# Fitting a nanobody to the GTP pyrophosphokinase YwaC

The nanobody covers a stretch of β-sheet on YwaC, along with neighboring helices and loops. This surface mixes aromatic and aliphatic patches with charged side chains, many of them basic.

Target sequence: MKRKKVKSIKQLGNTGTQLEKEVAAMEEAMKQHNIEENCQKLIDGLMPQIKDMERTLYGTYHRNIIEYSTSRIKTPESIVEKLHRKNREVSLNKAIETLRDLAGIRIICSFQDDVYRVAGAIKKLPGYELVKEKNYITKPKSSGYRSIHLILRPTKTTSNIKCIEVQVRSAAMNYWAILEHQLCYKNEKKRAERIRKELKECAIDIAKIDKKMLKLRKEIEKI

Starting nanobody: EVQLVESGGGLVQPGGSLRLSCTTSTSLLRFPSLGWYRQAPGKQRELVASIDLFGGTKYADSMKGRFTISRDNARNTVFLEMNNLTTEDTAVYYCNAYEGDRFWPGQNYWGQGTQVTVSS

In silico complex, binder last:
Amino acid sequence: MKRKKVKSIKQLGNTGTQLEKEVAAMEEAMKQHNIEENCQKLIDGLMPQIKDMERTLYGTYHRNIIEYSTSRIKTPESIVEKLHRKNREVSLNKAIETLRDLAGIRIICSFQDDVYRVAGAIKKLPGYELVKEKNYITKPKSSGYRSIHLILRPTKTTSNIKCIEVQVRSAAMNYWAILEHQLCYKNEKKRAERIRKELKECAIDIAKIDKKMLKLRKEIEKI
Amino acid sequence: EVQLVESGGGLVQPGGSLRLSCTTSTSLLRFPSLGWYRQAPGKQRELVASIDLFGGTKYADSMKGRFTISRDNARNTVFLEMNNLTTEDTAVYYCNAYEGDRFWPGQNYWGQGTQVTVSS
Repeated sequence: MKRKKVKSIKQLGNTGTQLEKEVAAMEEAMKQHNIEENCQKLIDGLMPQIKDMERTLYGTYHRNIIEYSTSRIKTPESIVEKLHRKNREVSLNKAIETLRDLAGIRIICSFQDDVYRVAGAIKKLPGYELVKEKNYITKPKSSGYRSIHLILRPTKTTSNIKCIEVQVRSAAMNYWAILEHQLCYKNEKKRAERIRKELKECAIDIAKIDKKMLKLRKEIEKI
Repeated sequence: EVQLVESGGGLVQPGGSLRLSCTTSTSLLRFPSLGWYRQAPGKQRELVASIDLFGGTKYADSMKGRFTISRDNARNTVFLEMNNLTTEDTAVYYCNAYEGDRFWPGQNYWGQGTQVTVSS
């Protein structure tokens, strides 16, 4: 069974007024239901454990395993856009029911093996249950995007926001994603599609280089 | 935690010049877009200038030719050179950094602002 890809908000909407109304309604609903506060609680529960992991890994391997980590709470604009892209009702209830990434953490690691090491450690964190893992390193997205996505749930919560998404990327994977965004942002759709095709090829080459640099590091560490 | 710290504001006479600096706590290469915004009393915050990863710049129409945005990646610093200042340029100037990509919905980071006052 095949579903048509939902067009971008610009292609679906006939005016900015409709989009503005949807975003304003989402923002108001999020305030009324303390969505930002509940997302922040999830982040505050997990981020200190990631910082402790960063320190422990540095002490164990005598190099930076984690370069940095960051967090975000999905904005009303991003929620509305994602619901449209998924061809779903634009409402807070639908967002809570179907989106597992309202709260997010992104971890940038030095090498590809560090990505797996960190993802493995996150899956073992006390107080959290792994809901889903997507390995975009072995099965990249059609764009060439590579990372590991983990959906975690605290084992004990009364909040209506039950999940937090953790993205784990190597520095090389992250750099590609930033460049892809920059190169496609200001281009017309036709030019952006050609550029994305070229960027997919670049993602393959970068992945080869990422693996090669990893092999070199391991060889140096044996000396 | 990303931190942006502005400096270089102050009092200057009409026709004068100032150079604003914004130092980030992390690599500028994290940010597809860096910029300066300003807010005068009773007005909304408005874009002054932005610069992308490749050095491409954008200016609000009223600043074109008078203001120059630049970046120094080695020092994690973004600059705004402001020339031919007028009293209408009096405002708090804010550094902005946008972090995001198609697979990580973006967010903006803001500095606390630096005051620029143009008066005789």

Numbering is sequential along each chain and follows no antibody scheme. Every structure, gain and loss described here is a computational estimate, not a measurement. Each round makes replacements in the parent, meaning the best design so far. All replacements are in the binder, and target residues are labeled as such.

## Round 1: D52I + F103D

Status of D52I + F103D: predicted affinity falls far below the parent's. In the parent, CDR2's D52 hydrogen bonds to target Q182 and forms a salt bridge with target K186, while CDR3's F103 rests against target K141, Y145 and W176. The variant cannot be placed reliably, so the lost charge and ring are only suspects.

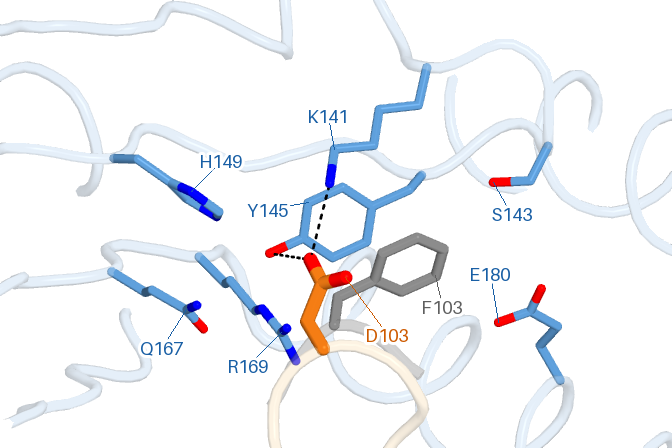
F103D near target K141, Y145 and Q167, with the old side chain gray, the new one orange and target residues blue. Dashes in these pictures mark polar contacts in a single prediction; only those that persist from model to model count as bonds in the text.

## Round 2: R102G

The R102G variant is predicted to perform worse than the parent. R102 in CDR3 forms a salt bridge with target E180, whereas glycine offers only a backbone hydrogen bond to target H181. Binder E99 also loses its salt bridge to target R106. Arginine seems worth having despite the like charge of nearby target R196.

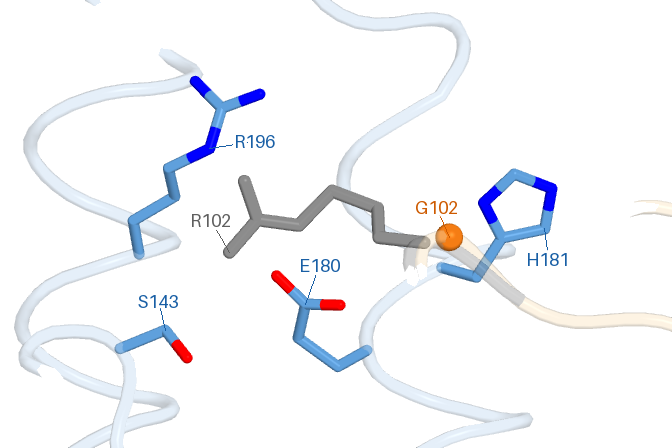
R102G beside target E180, H181 and R196.

## Round 3: R30Q + L53T

The binder bearing R30Q + L53T is expected to engage far less tightly than the parent. In CDR1, Q30 gives up arginine's contact with target Y68. In CDR2, T53 adds a hydrogen bond to target Q182, which leucine only touches, but binder D52 loses its hold on that residue. Either replacement could be responsible.

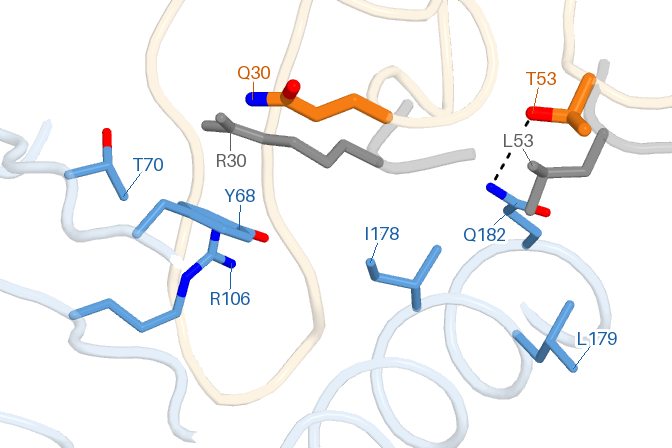
R30Q + L53T with target Y68, R106 and Q182.

## Round 4: R30W

Status of R30W: computed affinity improves over the parent. Arginine touches target Y68 but sits near the positive charge of target R106. Tryptophan keeps that tyrosine contact and reaches target I108 and A171, while binder V2, T26 and E99 also pick up target Y68.

Since Q30 also removes the charge, in a pair that fares badly, covering the hydrophobic patch is the likelier benefit. R30W is carried forward.

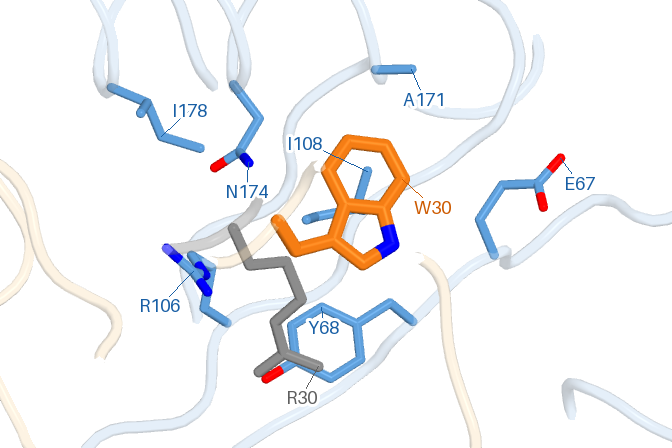
R30W among target Y68, R106, I108 and A171.

## Round 5: G100Y + D101L

In the model, the G100Y + D101L variant performs far worse than the parent. Y100 leans on target H181, which glycine only grazes. L101 lies against target R106, A177 and I178 but cannot reproduce aspartate's salt bridges to target R106 and R169. Extra CDR3 packing probably fails to repay the lost charge pairing, though the two replacements are not separated.

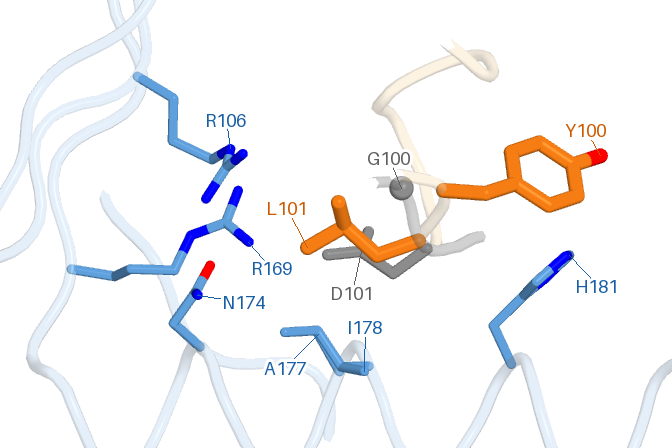
G100Y + D101L near target R106, R169 and H181.

## Round 6: D101N + R102L + F103Y + Y109L

With D101N + R102L + F103Y + Y109L, the binder is predicted to engage much less tightly than the parent. N101 drops the salt bridges to target R106 and R169, L102 the one to target E180, and L109 the hydrogen bond to target T70. Y103 gains hydrogen bonds to target S143 and E180, but any benefit is apparently swamped by the other CDR3 changes.

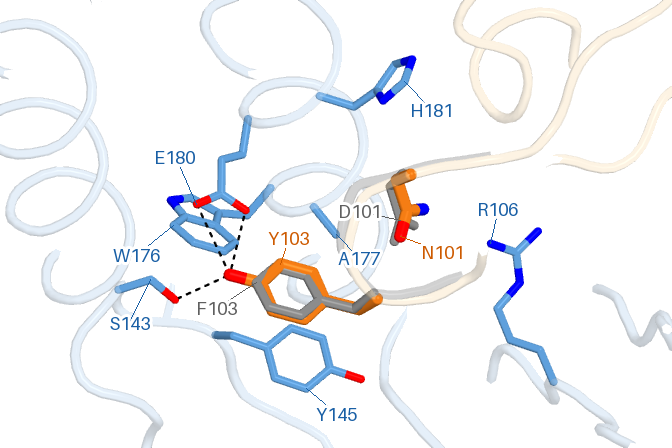
F103Y and D101N with target R106, S143, Y145 and E180.

## Round 7: P32K + F54L

Status of P32K + F54L: modelled affinity rises above the parent's. In CDR1, proline touches target I178, while the longer lysine also reaches target H181 and Q182, hydrogen bonding to the histidine. L54 keeps phenylalanine's contact with target L179 but leaves target Q182, and binder L53 gains target I178.

The pair may fit this helix better, though neither replacement can claim the credit alone. Both join the parent.

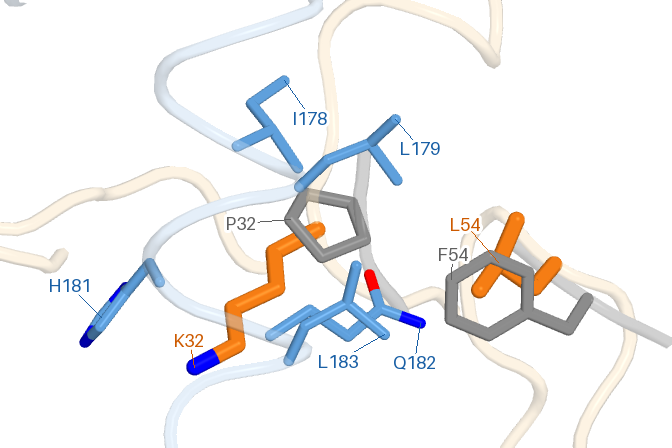
P32K + F54L along target I178, L179, H181 and Q182.

## Round 8: G55S + Y98M + F103Y + G106E

The G55S + Y98M + F103Y + G106E variant is computed to outperform the parent. Y103 preserves phenylalanine's packing against target K141 and Y145 and its backbone hydrogen bond to target Q167, and adds a hydrogen bond to target S143. Binder positions 55, 98 and 106 make no lasting target contact before or after.

The new hydroxyl is the most visible explanation, but the other replacements could influence loop shape. All four are kept.

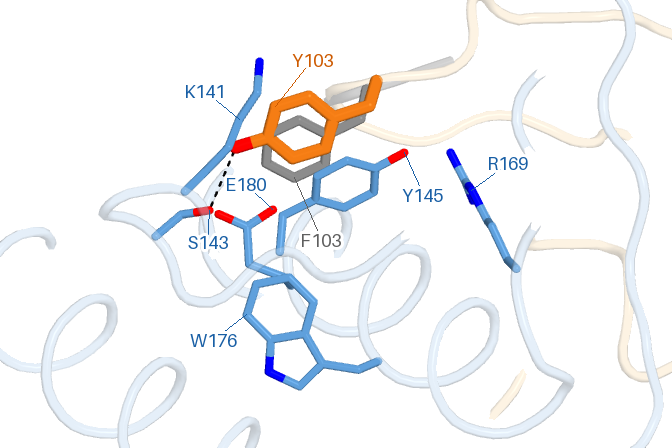
F103Y beside target K141, S143 and Y145.

## Round 9: W30R + M98Y + Y103S + E106G

The binder bearing W30R + M98Y + Y103S + E106G is expected to hold on far less tightly than the parent. R30 retains target Y68 but loses target E67, I108 and A171. S103 trades all of tyrosine's contacts for a hydrogen bond to target R106, and binder positions 98 and 106 stay off the interface. Stripping large rings from two separate patches probably explains the drop.

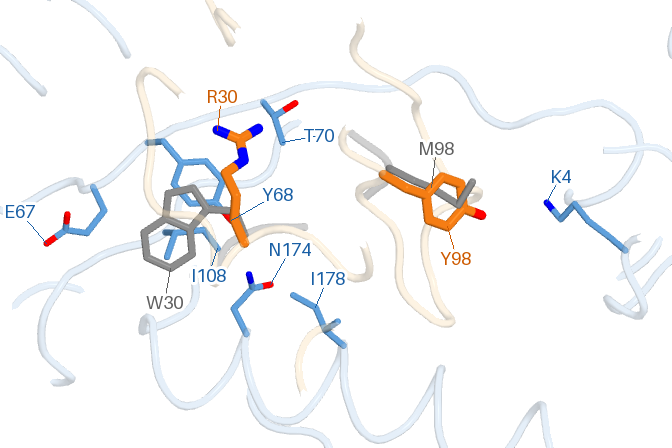
W30R and M98Y with target E67, Y68 and I108.

## Round 10: T26I + L53F

Status of T26I + L53F: predicted affinity is sharply diminished versus the parent. I26 in CDR1 touches target Y68 just as threonine does. F53 keeps target Y175 and L179 but exchanges target I178 for Q182. Meanwhile, binder W30 shifts from target E67 and I108 toward target Y175. Added bulk may be disturbing the neighbors, though it is unclear from which position.

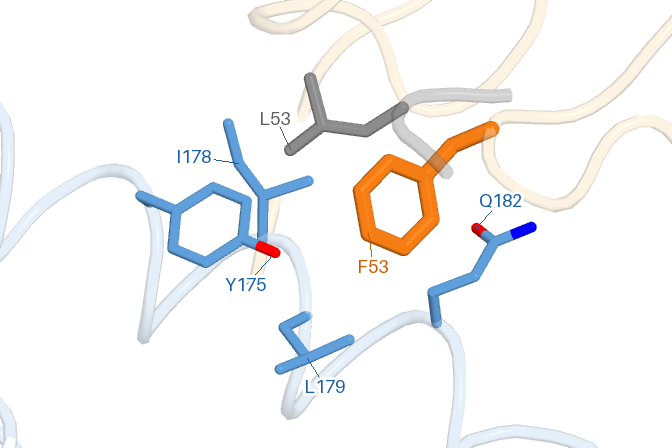
L53F among target Y175, I178, L179 and Q182.

## Round 11: F31Y + D101L

The F31Y + D101L variant is predicted to perform far worse than the parent. F31 in CDR1 only brushes target Y68 and I178, whereas D101 pairs with target R169. No dependable bound structure emerges, so the new contacts are unknown. Sharing D101L with round 5 points to the aspartate, without clearing F31Y.

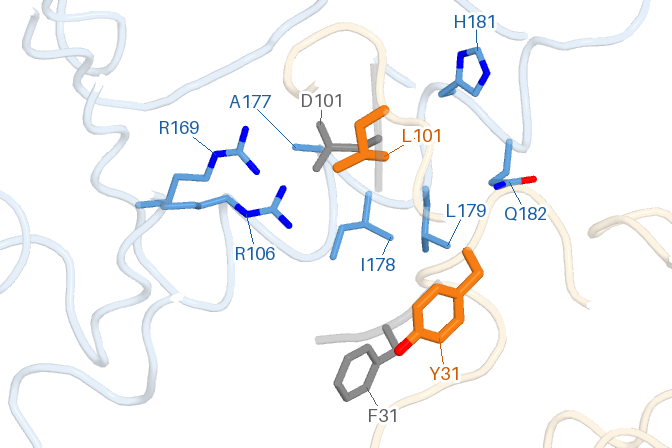
F31Y + D101L near target R106, R169, I178 and H181.

## Round 12: W30F + D52H

With W30F + D52H, the modelled binder engages much less tightly than the parent. F30 still covers target Y68, I108 and A171 but misses target E67. H52 loses aspartate's contacts with target Q182 and K186, and adjacent binder L53 comes away from target Y175 and I178. The CDR2 disruption looks larger, although the smaller ring may cost something too.

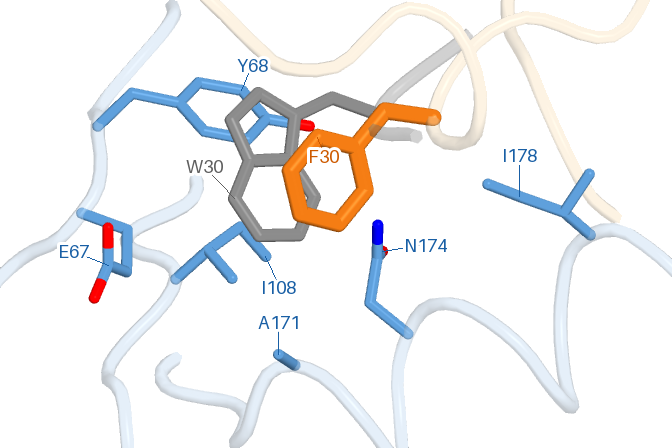
W30F with target E67, Y68, I108 and A171.

## Round 13: E99Y + R102N

Status of E99Y + R102N: computed affinity drops far below the parent's. E99 hydrogen bonds to target Y68 and T70 and pairs with target R106, while R102 pairs with target E180. In their place, Y99 hydrogen bonds to target R169 and N174, and N102 to target E180 and H181. These neutral interactions seem poor substitutes for the salt bridges.

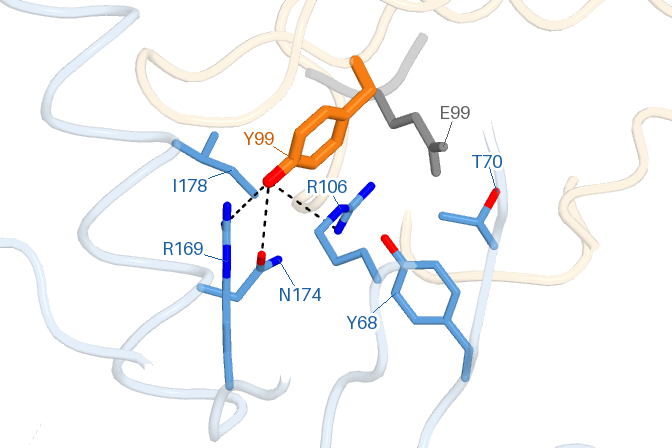
E99Y among target Y68, T70, R106, R169 and N174.

## Round 14: D101G

The D101G variant is expected to perform worse than the parent. Glycine loses the salt bridge to target R169 and only skims target A177 and H181, where aspartate packs. Binder Y103 also loses its hydrogen bond to target S143. This lone replacement supports a role for the aspartate, though added loop flexibility could contribute.

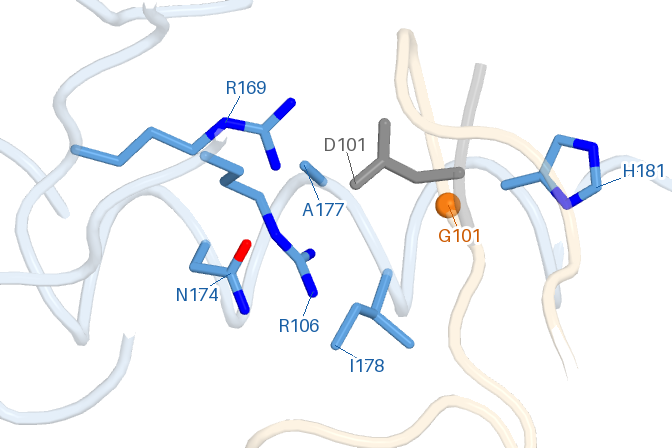
D101G beside target R169, A177 and H181.

## Round 15: D52A

The binder bearing D52A is predicted to engage less tightly than the parent. Alanine cannot pair with target K186 and scarcely reaches target Q182. Together with the isoleucine and histidine variants, this suggests the site prefers a carboxylate.

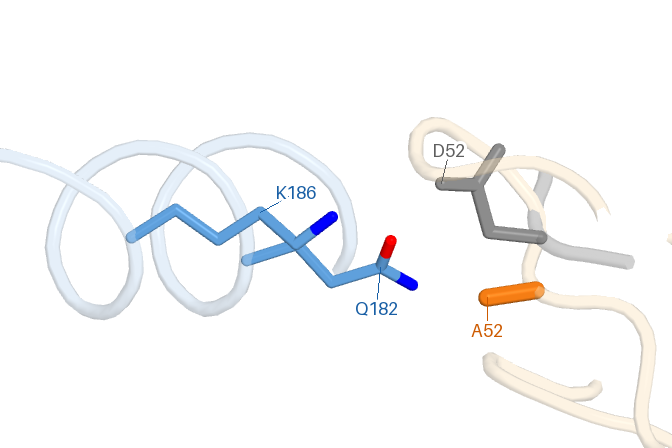
D52A with target Q182 and K186.

## The resulting design

The best design comes from round 8 and carries R30W + P32K + F54L + G55S + Y98M + F103Y + G106E. Its predicted binding is far better than the starting nanobody's, and its interface is modelled with confidence.

Final sequence: EVQLVESGGGLVQPGGSLRLSCTTSTSLLWFKSLGWYRQAPGKQRELVASIDLLSGTKYADSMKGRFTISRDNARNTVFLEMNNLTTEDTAVYYCNAMEGDRYWPEQNYWGQGTQVTVSS

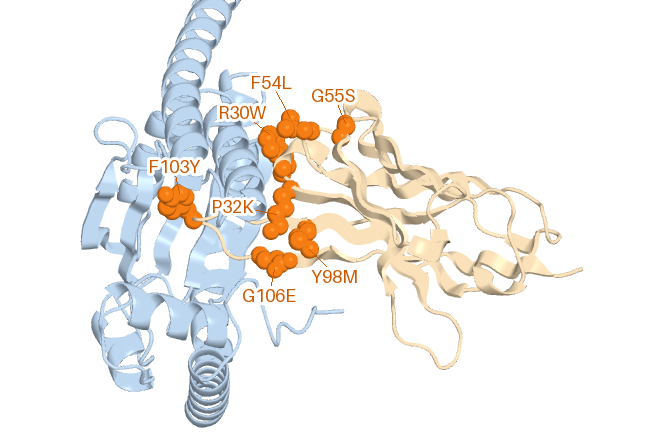
The final complex, with the target pale blue, the binder pale orange and side chains that differ from the start as orange spheres.

## What this target wants

The predictions favor two aromatic anchors: tryptophan at binder position 30, over target Y68, I108 and A171, and tyrosine at 103, against target K141 and Y145 and within reach of target S143. Only the tryptophan's benefit is shown in isolation. Binder W104 also lies broadly across the sheet, but no round tests it.

They also favor matched charges: binder D52 with target K186, E99 with target R106, D101 with target R169, and R102 with target E180. Single replacements support positions 52, 101 and 102, while the evidence for 99 comes from a pair.

Along the target helix from Y175 to Q182, the preferred combination is binder K32 with leucines at 53 and 54. Avoid neutralizing the paired charges or shrinking the aromatic anchors, and be wary of replacing L53. In these models, new contacts do not rescue any variant that gives up one of those charged side chains.